# Nanobody variants against a CHC2 zinc finger protein

A phenylalanine set in a short loop between two cysteines was the most distinctive residue of this site, which also held several tyrosines and a lysine. The target was a CHC2 zinc finger domain-containing protein from an unclassified Faecalibacterium, possibly just one domain of it, and the binder was a nanobody. All structures and binding changes described here came from computational prediction, and none was observed experimentally.

Target sequence: MSLYQKIKSAITVRQVGEMYGMEPDRHGMVCCPFHSDSDPSMKLNDTYYYCFGCGANGDAIDLTAKLFDLNPRQAAEKLASDFGLDPDKPPANAIALPPPSAA

Starting nanobody: QVQLVETGGGLVQAGGSLRLSCATSGFIDNALGTGWYRQAPGKERELVASIIDGDRTFYADSVKGRFTISRDNAKNTISLEMNSLKPDDTAVYYCNIVDFGGELKMNWGQGTQVTVSS

A model of the two together, with the target as the first chain:
Amino acid sequence: MSLYQKIKSAITVRQVGEMYGMEPDRHGMVCCPFHSDSDPSMKLNDTYYYCFGCGANGDAIDLTAKLFDLNPRQAAEKLASDFGLDPDKPPANAIALPPPSAA
Amino acid sequence: QVQLVETGGGLVQAGGSLRLSCATSGFIDNALGTGWYRQAPGKERELVASIIDGDRTFYADSVKGRFTISRDNAKNTISLEMNSLKPDDTAVYYCNIVDFGGELKMNWGQGTQVTVSS
């Protein structure tokens, strides 16, 4: 199982948003960080995000890549580090994750 | 795949109005995201307007106050009322359905040409 497949099976896009400081409302909506909007316009769910204001969309890796200006491999490695995933072992789903380090 | 057919495009003078309509071959309900995009020659396709959760609407800054998106679930129709049209609104307009199921699925029509002359 590749690192990409492990991330997709272990981490929801909503969890990625919450890890990096987003606060989804009861409908899974946040203010989009990729365009100027005062109203929540970006939907986060288990497997994808989609912004109704600018059309940005993707999976957990895509969201991380866009948030931190990373290529897909760098984004997957960052997610593995921040969520405590071992590429060679099953994910530990109950582990509390550290906050992201300063850029 | 859901089929989408846009109608209502045409040639109109600046300051004029058009109403675009999108007929869908499948059922639409409040769980689906619906919207209109446009693409001018040599430019990327851009989001113009969208509806989610049945009644929450979003508009591109360039069309706010001039365009109104609506939908009629009973008729499987998504509409875009365009007023105070400008030459910069000239583009092919596409309606779009976003299915938020287990994977993100986006469905597009063939588009309808809107040309705004001065």
């Amino acid at each position: 199982m590749s690192l990409y497949q492990k991330i997709k099976s272990a981490i929801t896009v909503r969890q990625v948003g919450e890890m990096y400081g987003m606060e989804p409302d009861r409908h899974g909506m946040v203010c989009c960080p990729f365009h100027s909007d005062s109203d929540p316009s970006m939907k986060l769910n288990d497997t994808y995000y989609y912004c109704f204001g600018c059309g940005a969309n993707g999976d957990a890796i895509d969201l991380t890549a866009k948030l931190f200006d990373l290529n897909p491999r760098q984004a997957a490695e960052k997610l593995a580090s921040d969520f405590g995933l071992d590429p060679d072992k099953p994910p530990a789903n109950a582990i509390a994750l550290p906050p992201p380090s300063a850029a | 795949q859901v089929q989408l057919v846009e109608t209502g495009g045409g040639l109109v003078q600046a300051g004029g109005s058009l109403r675009l309509s999108c007929a869908t071959s499948g059922f639409i309900d409040n769980a689906l995201g619906t919207g209109w995009y446009r693409q001018a020659p040599g430019k990327e396709r851009e989001l113009v307007a969208s509806i989610i959760d049945g009644d929450r609407t979003f508009y591109a800054d360039s069309v706010k106050g001039r365009f109104t998106i609506s939908r009629d679930n009973a008729k499987n129709t998504i509409s875009l009322e365009m007023n105070s049209l400008k030459p910069d609104d000239t583009a092919v307009y596409y309606c779009n359905i976003v299915d938020f199921g287990g994977e993100l699925k986006m469905n597009w029509g063939q588009g309808t040409q809107v040309t705004v002359s001065s």

Residues were numbered sequentially along each chain, without an antibody numbering scheme. Every replacement was made in the binder, and each variant was built on and compared with the best design so far, the incumbent.

## F100M

With F100M, in CDR3, predicted binding was stronger. The starting design had no reliable pose, whereas M100 now lay against target K43 and Y48 and hydrogen-bonded to Y48 through its backbone. A flexible methionine may have fitted between these side chains more easily than a rigid ring. The variant became the incumbent.

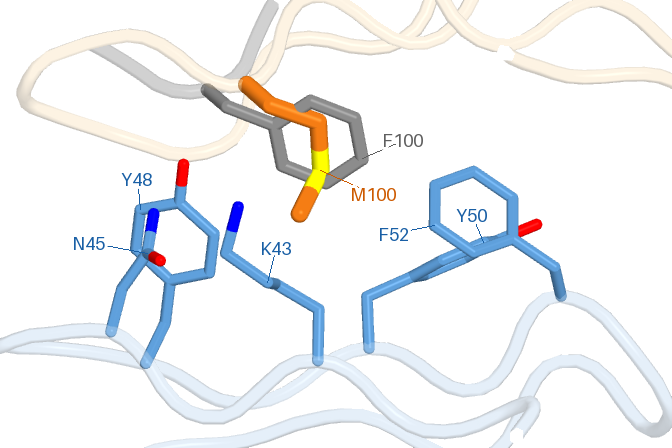
F100M near target K43, N45, Y48, Y50 and F52, with the old side chain gray, the new one orange and target residues blue. Here and below, any dashes link polar atoms that lie close in one sampled model; the description keeps to bonds found in a majority of the models.

## F58V/G102P

The calculation disfavored F58V/G102P. In the incumbent, F58 in CDR2 rested on target P40, S41 and F52, and the backbone of G102 in CDR3 hydrogen-bonded to target T47. The variant could not be placed with confidence. Valine offers less packing surface and proline restricts the backbone, so either could have been responsible.

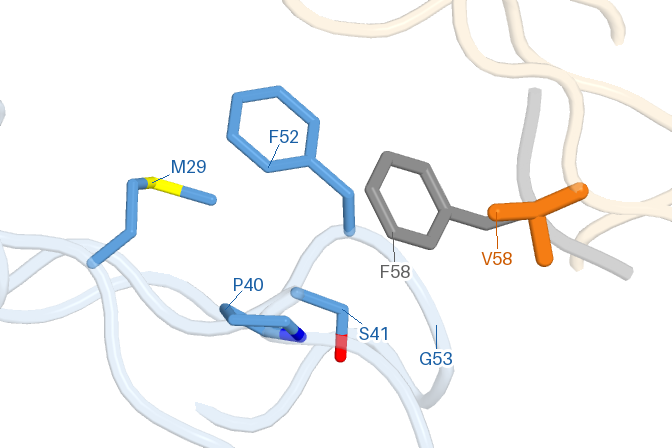
F58V beside target M29, P40, S41, F52 and G53.

## G101I/M106Y

G101I/M106Y, both in CDR3, was predicted to weaken binding. Binder G101 had only grazed target Y48, while M106 had packed against target Y50. With both side chains enlarged, no dependable pose emerged. Crowding was a possible cause, but the pair did not separate the two effects.

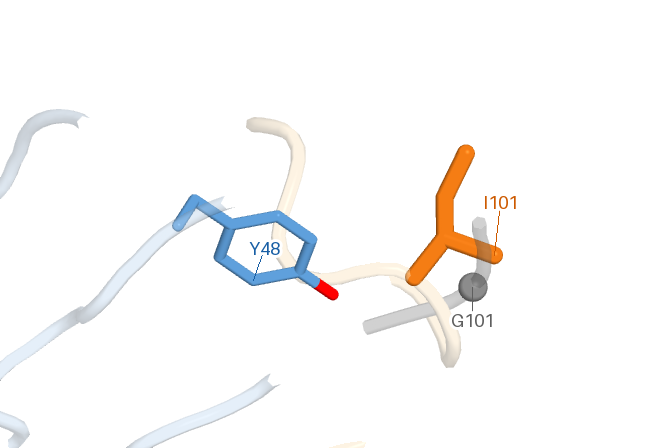
G101I near target Y48, with the variant laid onto the earlier pose.

## R56M

Predicted binding was far weaker with R56M in CDR2. The arginine had hydrogen-bonded to the backbone of target P40, and the variant's position on the target became uncertain. Methionine keeps much of arginine's length but has no side-chain donor, which suggested that the polar tip mattered.

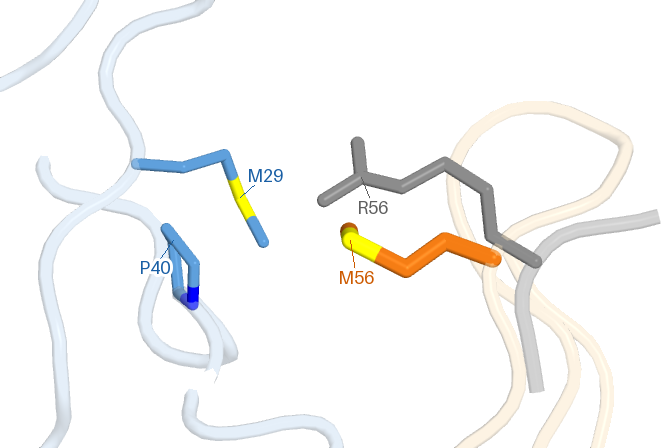
R56M near target M29 and P40, with the variant laid onto the earlier pose.

## S50D

S50D, also in CDR2, was inferior by the score. Binder S50 had both touched target F52 and hydrogen-bonded to its backbone, and the variant had no trustworthy pose. Aspartate is larger and charged, and probably suited this close approach less well than a small neutral hydroxyl.

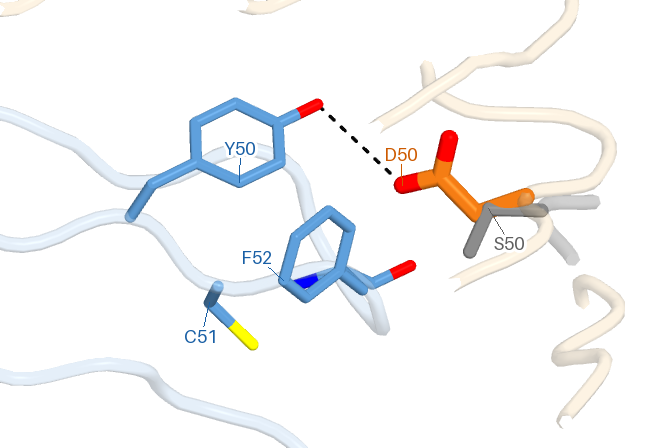
Binder S50D beside target Y50, C51 and F52.

## F58Y/E103I

For F58Y/E103I, predicted binding was weaker. Binder F58 had covered target P40, S41 and F52, while E103 in CDR3 had merely brushed target Y48. The model found no convincing placement for the variant. Tyrosine added a hydroxyl to a packed ring and isoleucine replaced a charge with a branched hydrocarbon, but neither could be singled out.

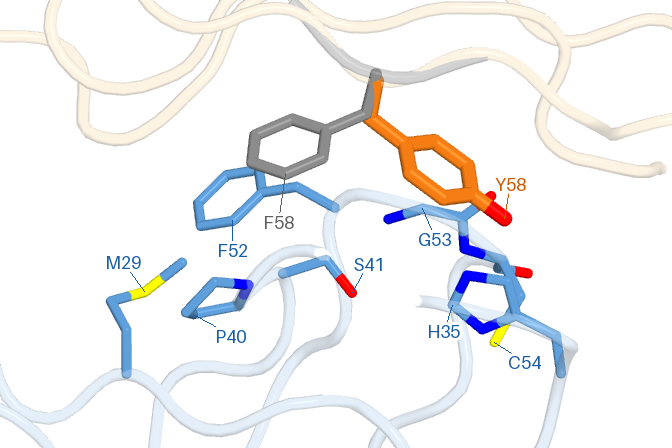
F58Y among target residues including P40, S41 and F52, with the variant laid onto the earlier pose.

## G101D

G101D was predicted to strengthen binding greatly. Where glycine had only skimmed target Y48, the aspartate formed a salt bridge with target K43. The neighboring contacts shifted too: binder V98 settled against target Y48, and the backbones of M100 and G102 hydrogen-bonded to target N45, with G102 giving up its bond to T47.

Pairing an acid with the lysine plausibly anchored CDR3 in this arrangement. The replacement was carried forward, giving an incumbent with F100M/G101D.

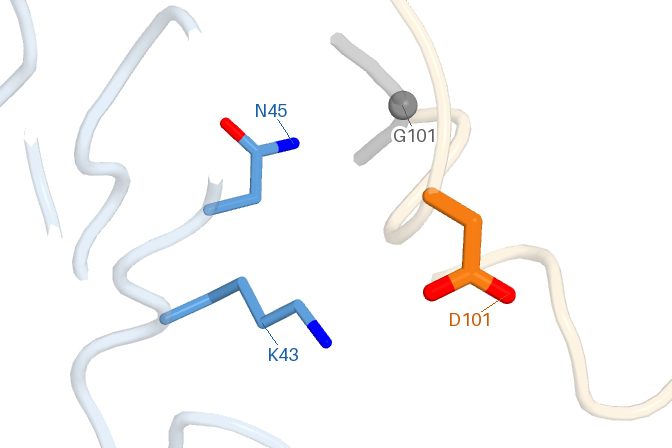
G101D with target K43 and N45, the old binder laid onto the new pose.

## E103G

E103G was strongly disfavored by the calculation. The glutamate had made only glancing contact with target T47 and Y48, yet without it the pose became unreliable. Such light contacts did not explain so large a loss. An effect on the shape or charge of CDR3 was possible.

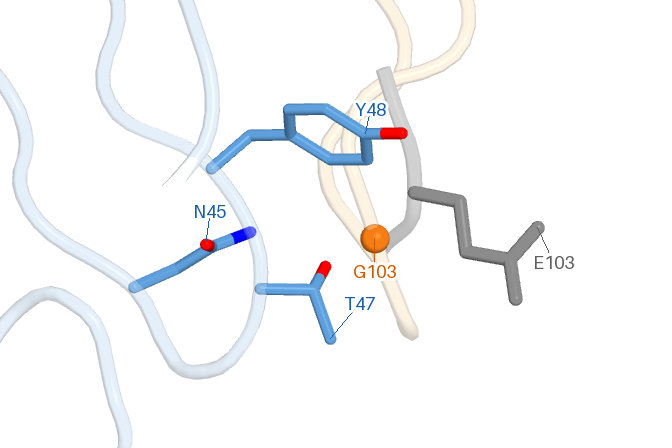
E103G near target N45, T47 and Y48.

## L32D

With L32D, in CDR1, predicted binding was much weaker. The leucine had no persistent contact with the target, and the aspartate gained a salt bridge to target K43. However, binder M100 left target F52 for Y49 and Y50, while V98 lost its packing on target Y48 and D99 its backbone hydrogen bond to that residue. The new charge pair apparently did not repay the rearrangement of CDR3.

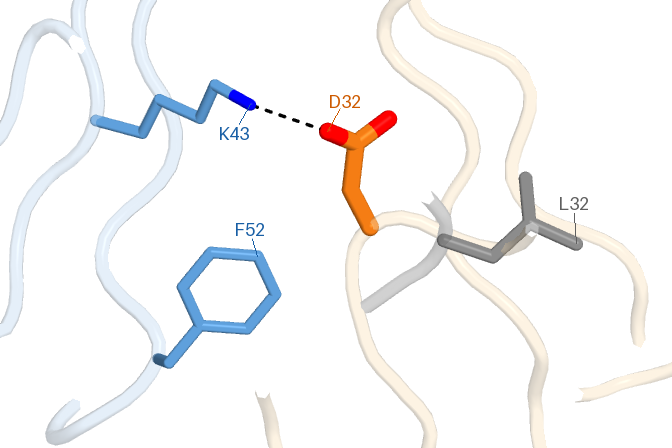
L32D with target K43 and F52.

## L32D/E103G

L32D/E103G was superior by the score, although each replacement alone had been strongly disfavored on this same incumbent. Binder D32 again paired with target K43, and V98, D99 and M100 showed the same gains and losses as with L32D alone. The difference lay at position 103, where glycine formed a backbone hydrogen bond to target N45 in place of glutamate's faint contacts with T47 and Y48.

Glycine's backbone freedom may have let the rearranged loop settle, and removing the glutamate may also have offset the added negative charge. The benefit belonged to the combination, and both replacements joined the incumbent.

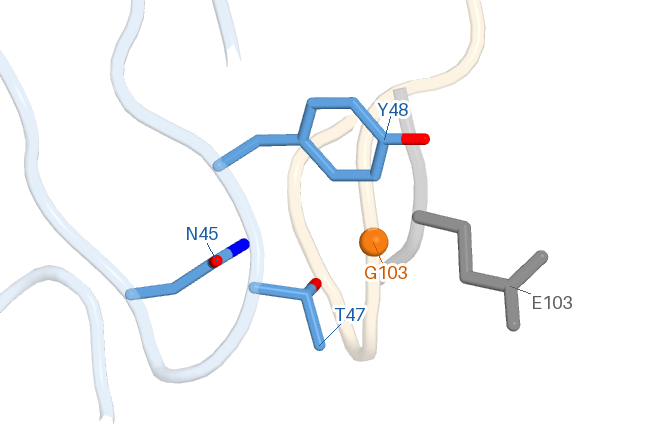
E103G, from the L32D/E103G variant, near target N45, T47 and Y48.

## G33S

The calculation disfavored G33S in CDR1. Serine packed against target F52, which glycine had scarcely reached. Binder I52 also gained contact with target M29 and K43, and binder D53 hydrogen-bonded to target H27. In exchange, D32 lost its salt bridge to target K43, and framework L47 came away from target G53 and C54. Even this small side chain seemed to shift the binder away from more valuable contacts.

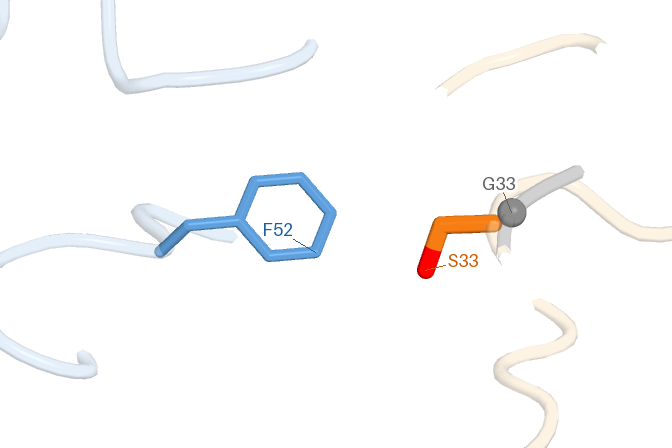
G33S beside target F52, the old binder laid onto the new pose.

## M106Y

On its own, M106Y was predicted to weaken binding greatly. Methionine had lain against target Y50, but tyrosine hardly reached it, and binder L104 lost its packing there too. The backbone hydrogen bonds from binder M100 and G103 to target N45 disappeared, although M100 gained packing against N45. The rigid ring probably displaced this stretch of CDR3, a reading also compatible with the earlier G101I/M106Y result.

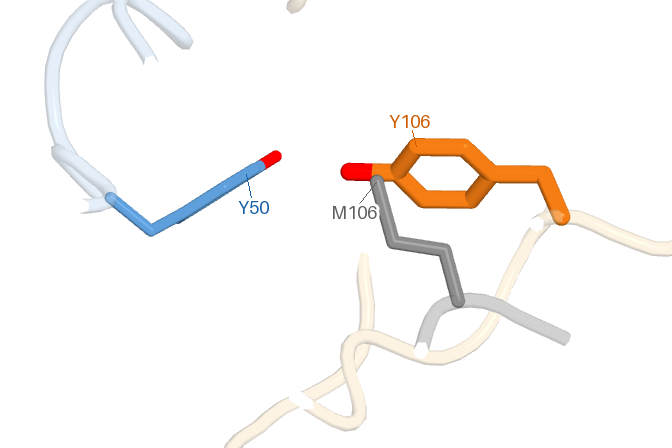
M106Y beside target Y50.

## N30P/G54Y

N30P/G54Y was far inferior by the score. Neither position, in the binder's CDR1 and CDR2 respectively, held a lasting target contact before or after. Even so, binder D32 lost its salt bridge to target K43, L47 its contact with target G55, and V98 its packing on target F52. Introducing proline or removing glycine can reshape a loop, so the effect was presumably indirect and could have come from either replacement.

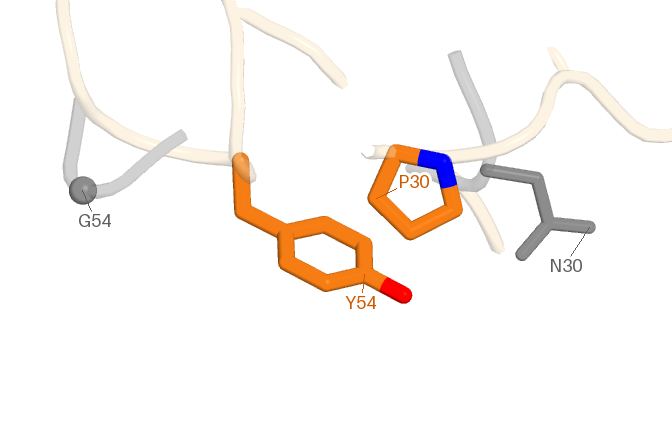
N30P/G54Y in the binder, with no target residue close enough to be drawn.

## D32E

Predicted binding was weaker with D32E. Aspartate had formed the salt bridge to target K43, whereas glutamate made no stable target contact. Since the charge was unchanged, the extra methylene probably put the carboxylate out of position.

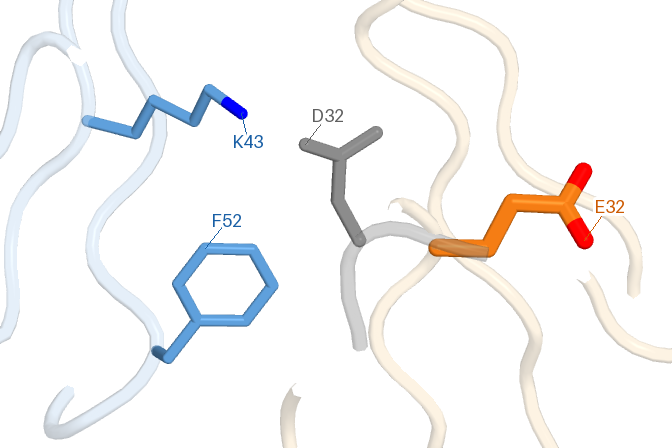
D32E near target K43 and F52.

## D32K

The calculation strongly disfavored D32K. The salt bridge to target K43 was again lost, and the lysine found no steady partner. Placing a positive charge near K43 may explain why this loss exceeded that with glutamate.

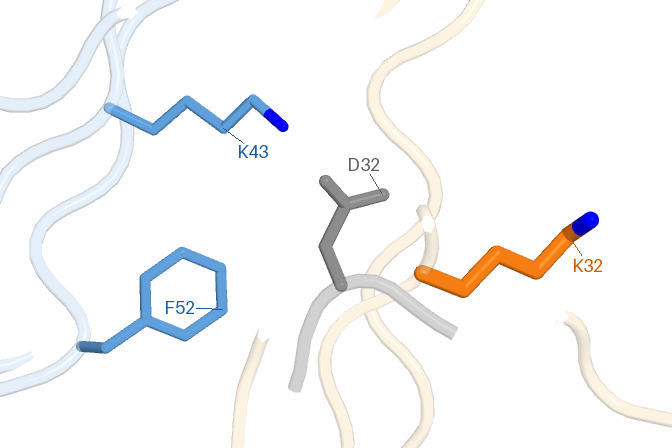
D32K near target K43 and F52.

## S50K

S50K made predicted binding much weaker. Binder S50 had still been tucked against target F52 and hydrogen-bonded to its backbone, and with lysine no credible pose remained. Both an acid and a base had now been disfavored here, suggesting a preference for a small, uncharged side chain.

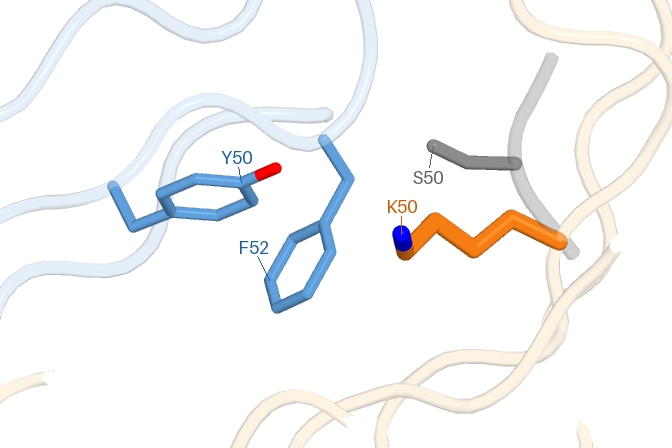
Binder S50K beside target Y50 and F52.

## The resulting design and what the target wants

The best design overall carried L32D/F100M/G101D/E103G. It had a confidently modelled interface, and its predicted binding was far stronger than that of the start.

Final nanobody: QVQLVETGGGLVQAGGSLRLSCATSGFIDNADGTGWYRQAPGKERELVASIIDGDRTFYADSVKGRFTISRDNAKNTISLEMNSLKPDDTAVYYCNIVDMDGGLKMNWGQGTQVTVSS

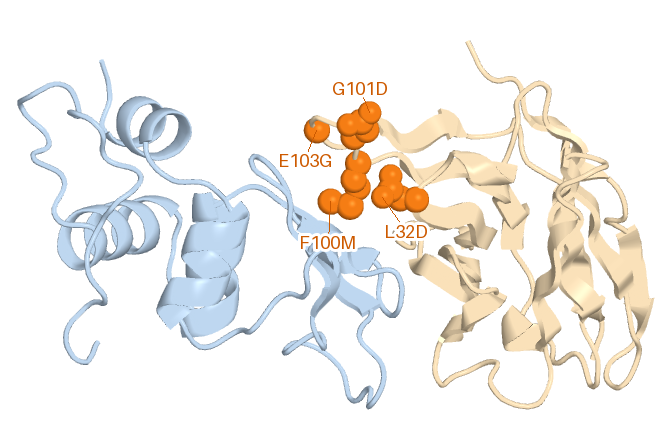
The whole final complex, with the target pale blue, the binder pale orange and the side chains that differ from the start as orange spheres.

The predictions favored close, largely nonpolar packing around target F52, supplied by binder L47, I52, F58 and V98, with a small hydroxyl at binder position 50 bonding to the F52 backbone. Target Y50 was a second hub, contacted by binder V98, M100, L104 and M106 and hydrogen-bonded by framework Y37. Flexible methionine was preferred over the aromatic residue tested at each of positions 100 and 106.

Target K43 called for a well-placed acid. D101 supplied one when introduced, but the salt bridge seen in the final model came from D32, which was favored over leucine only alongside G103. Target N45 took backbone hydrogen bonds from binder M100 and G103, so the shape of CDR3 appeared to matter along with its side chains.

The calculations argued against charge or bulk at binder position 50, a longer or positive residue at 32, serine at 33 and methionine in place of R56. Replacements at F58, and those introducing proline, were disfavored only in pairs, leaving their individual costs unknown. Added contacts did not reliably help: the favored design kept the K43 salt bridge, the N45 hydrogen bonds and the aromatic packing together.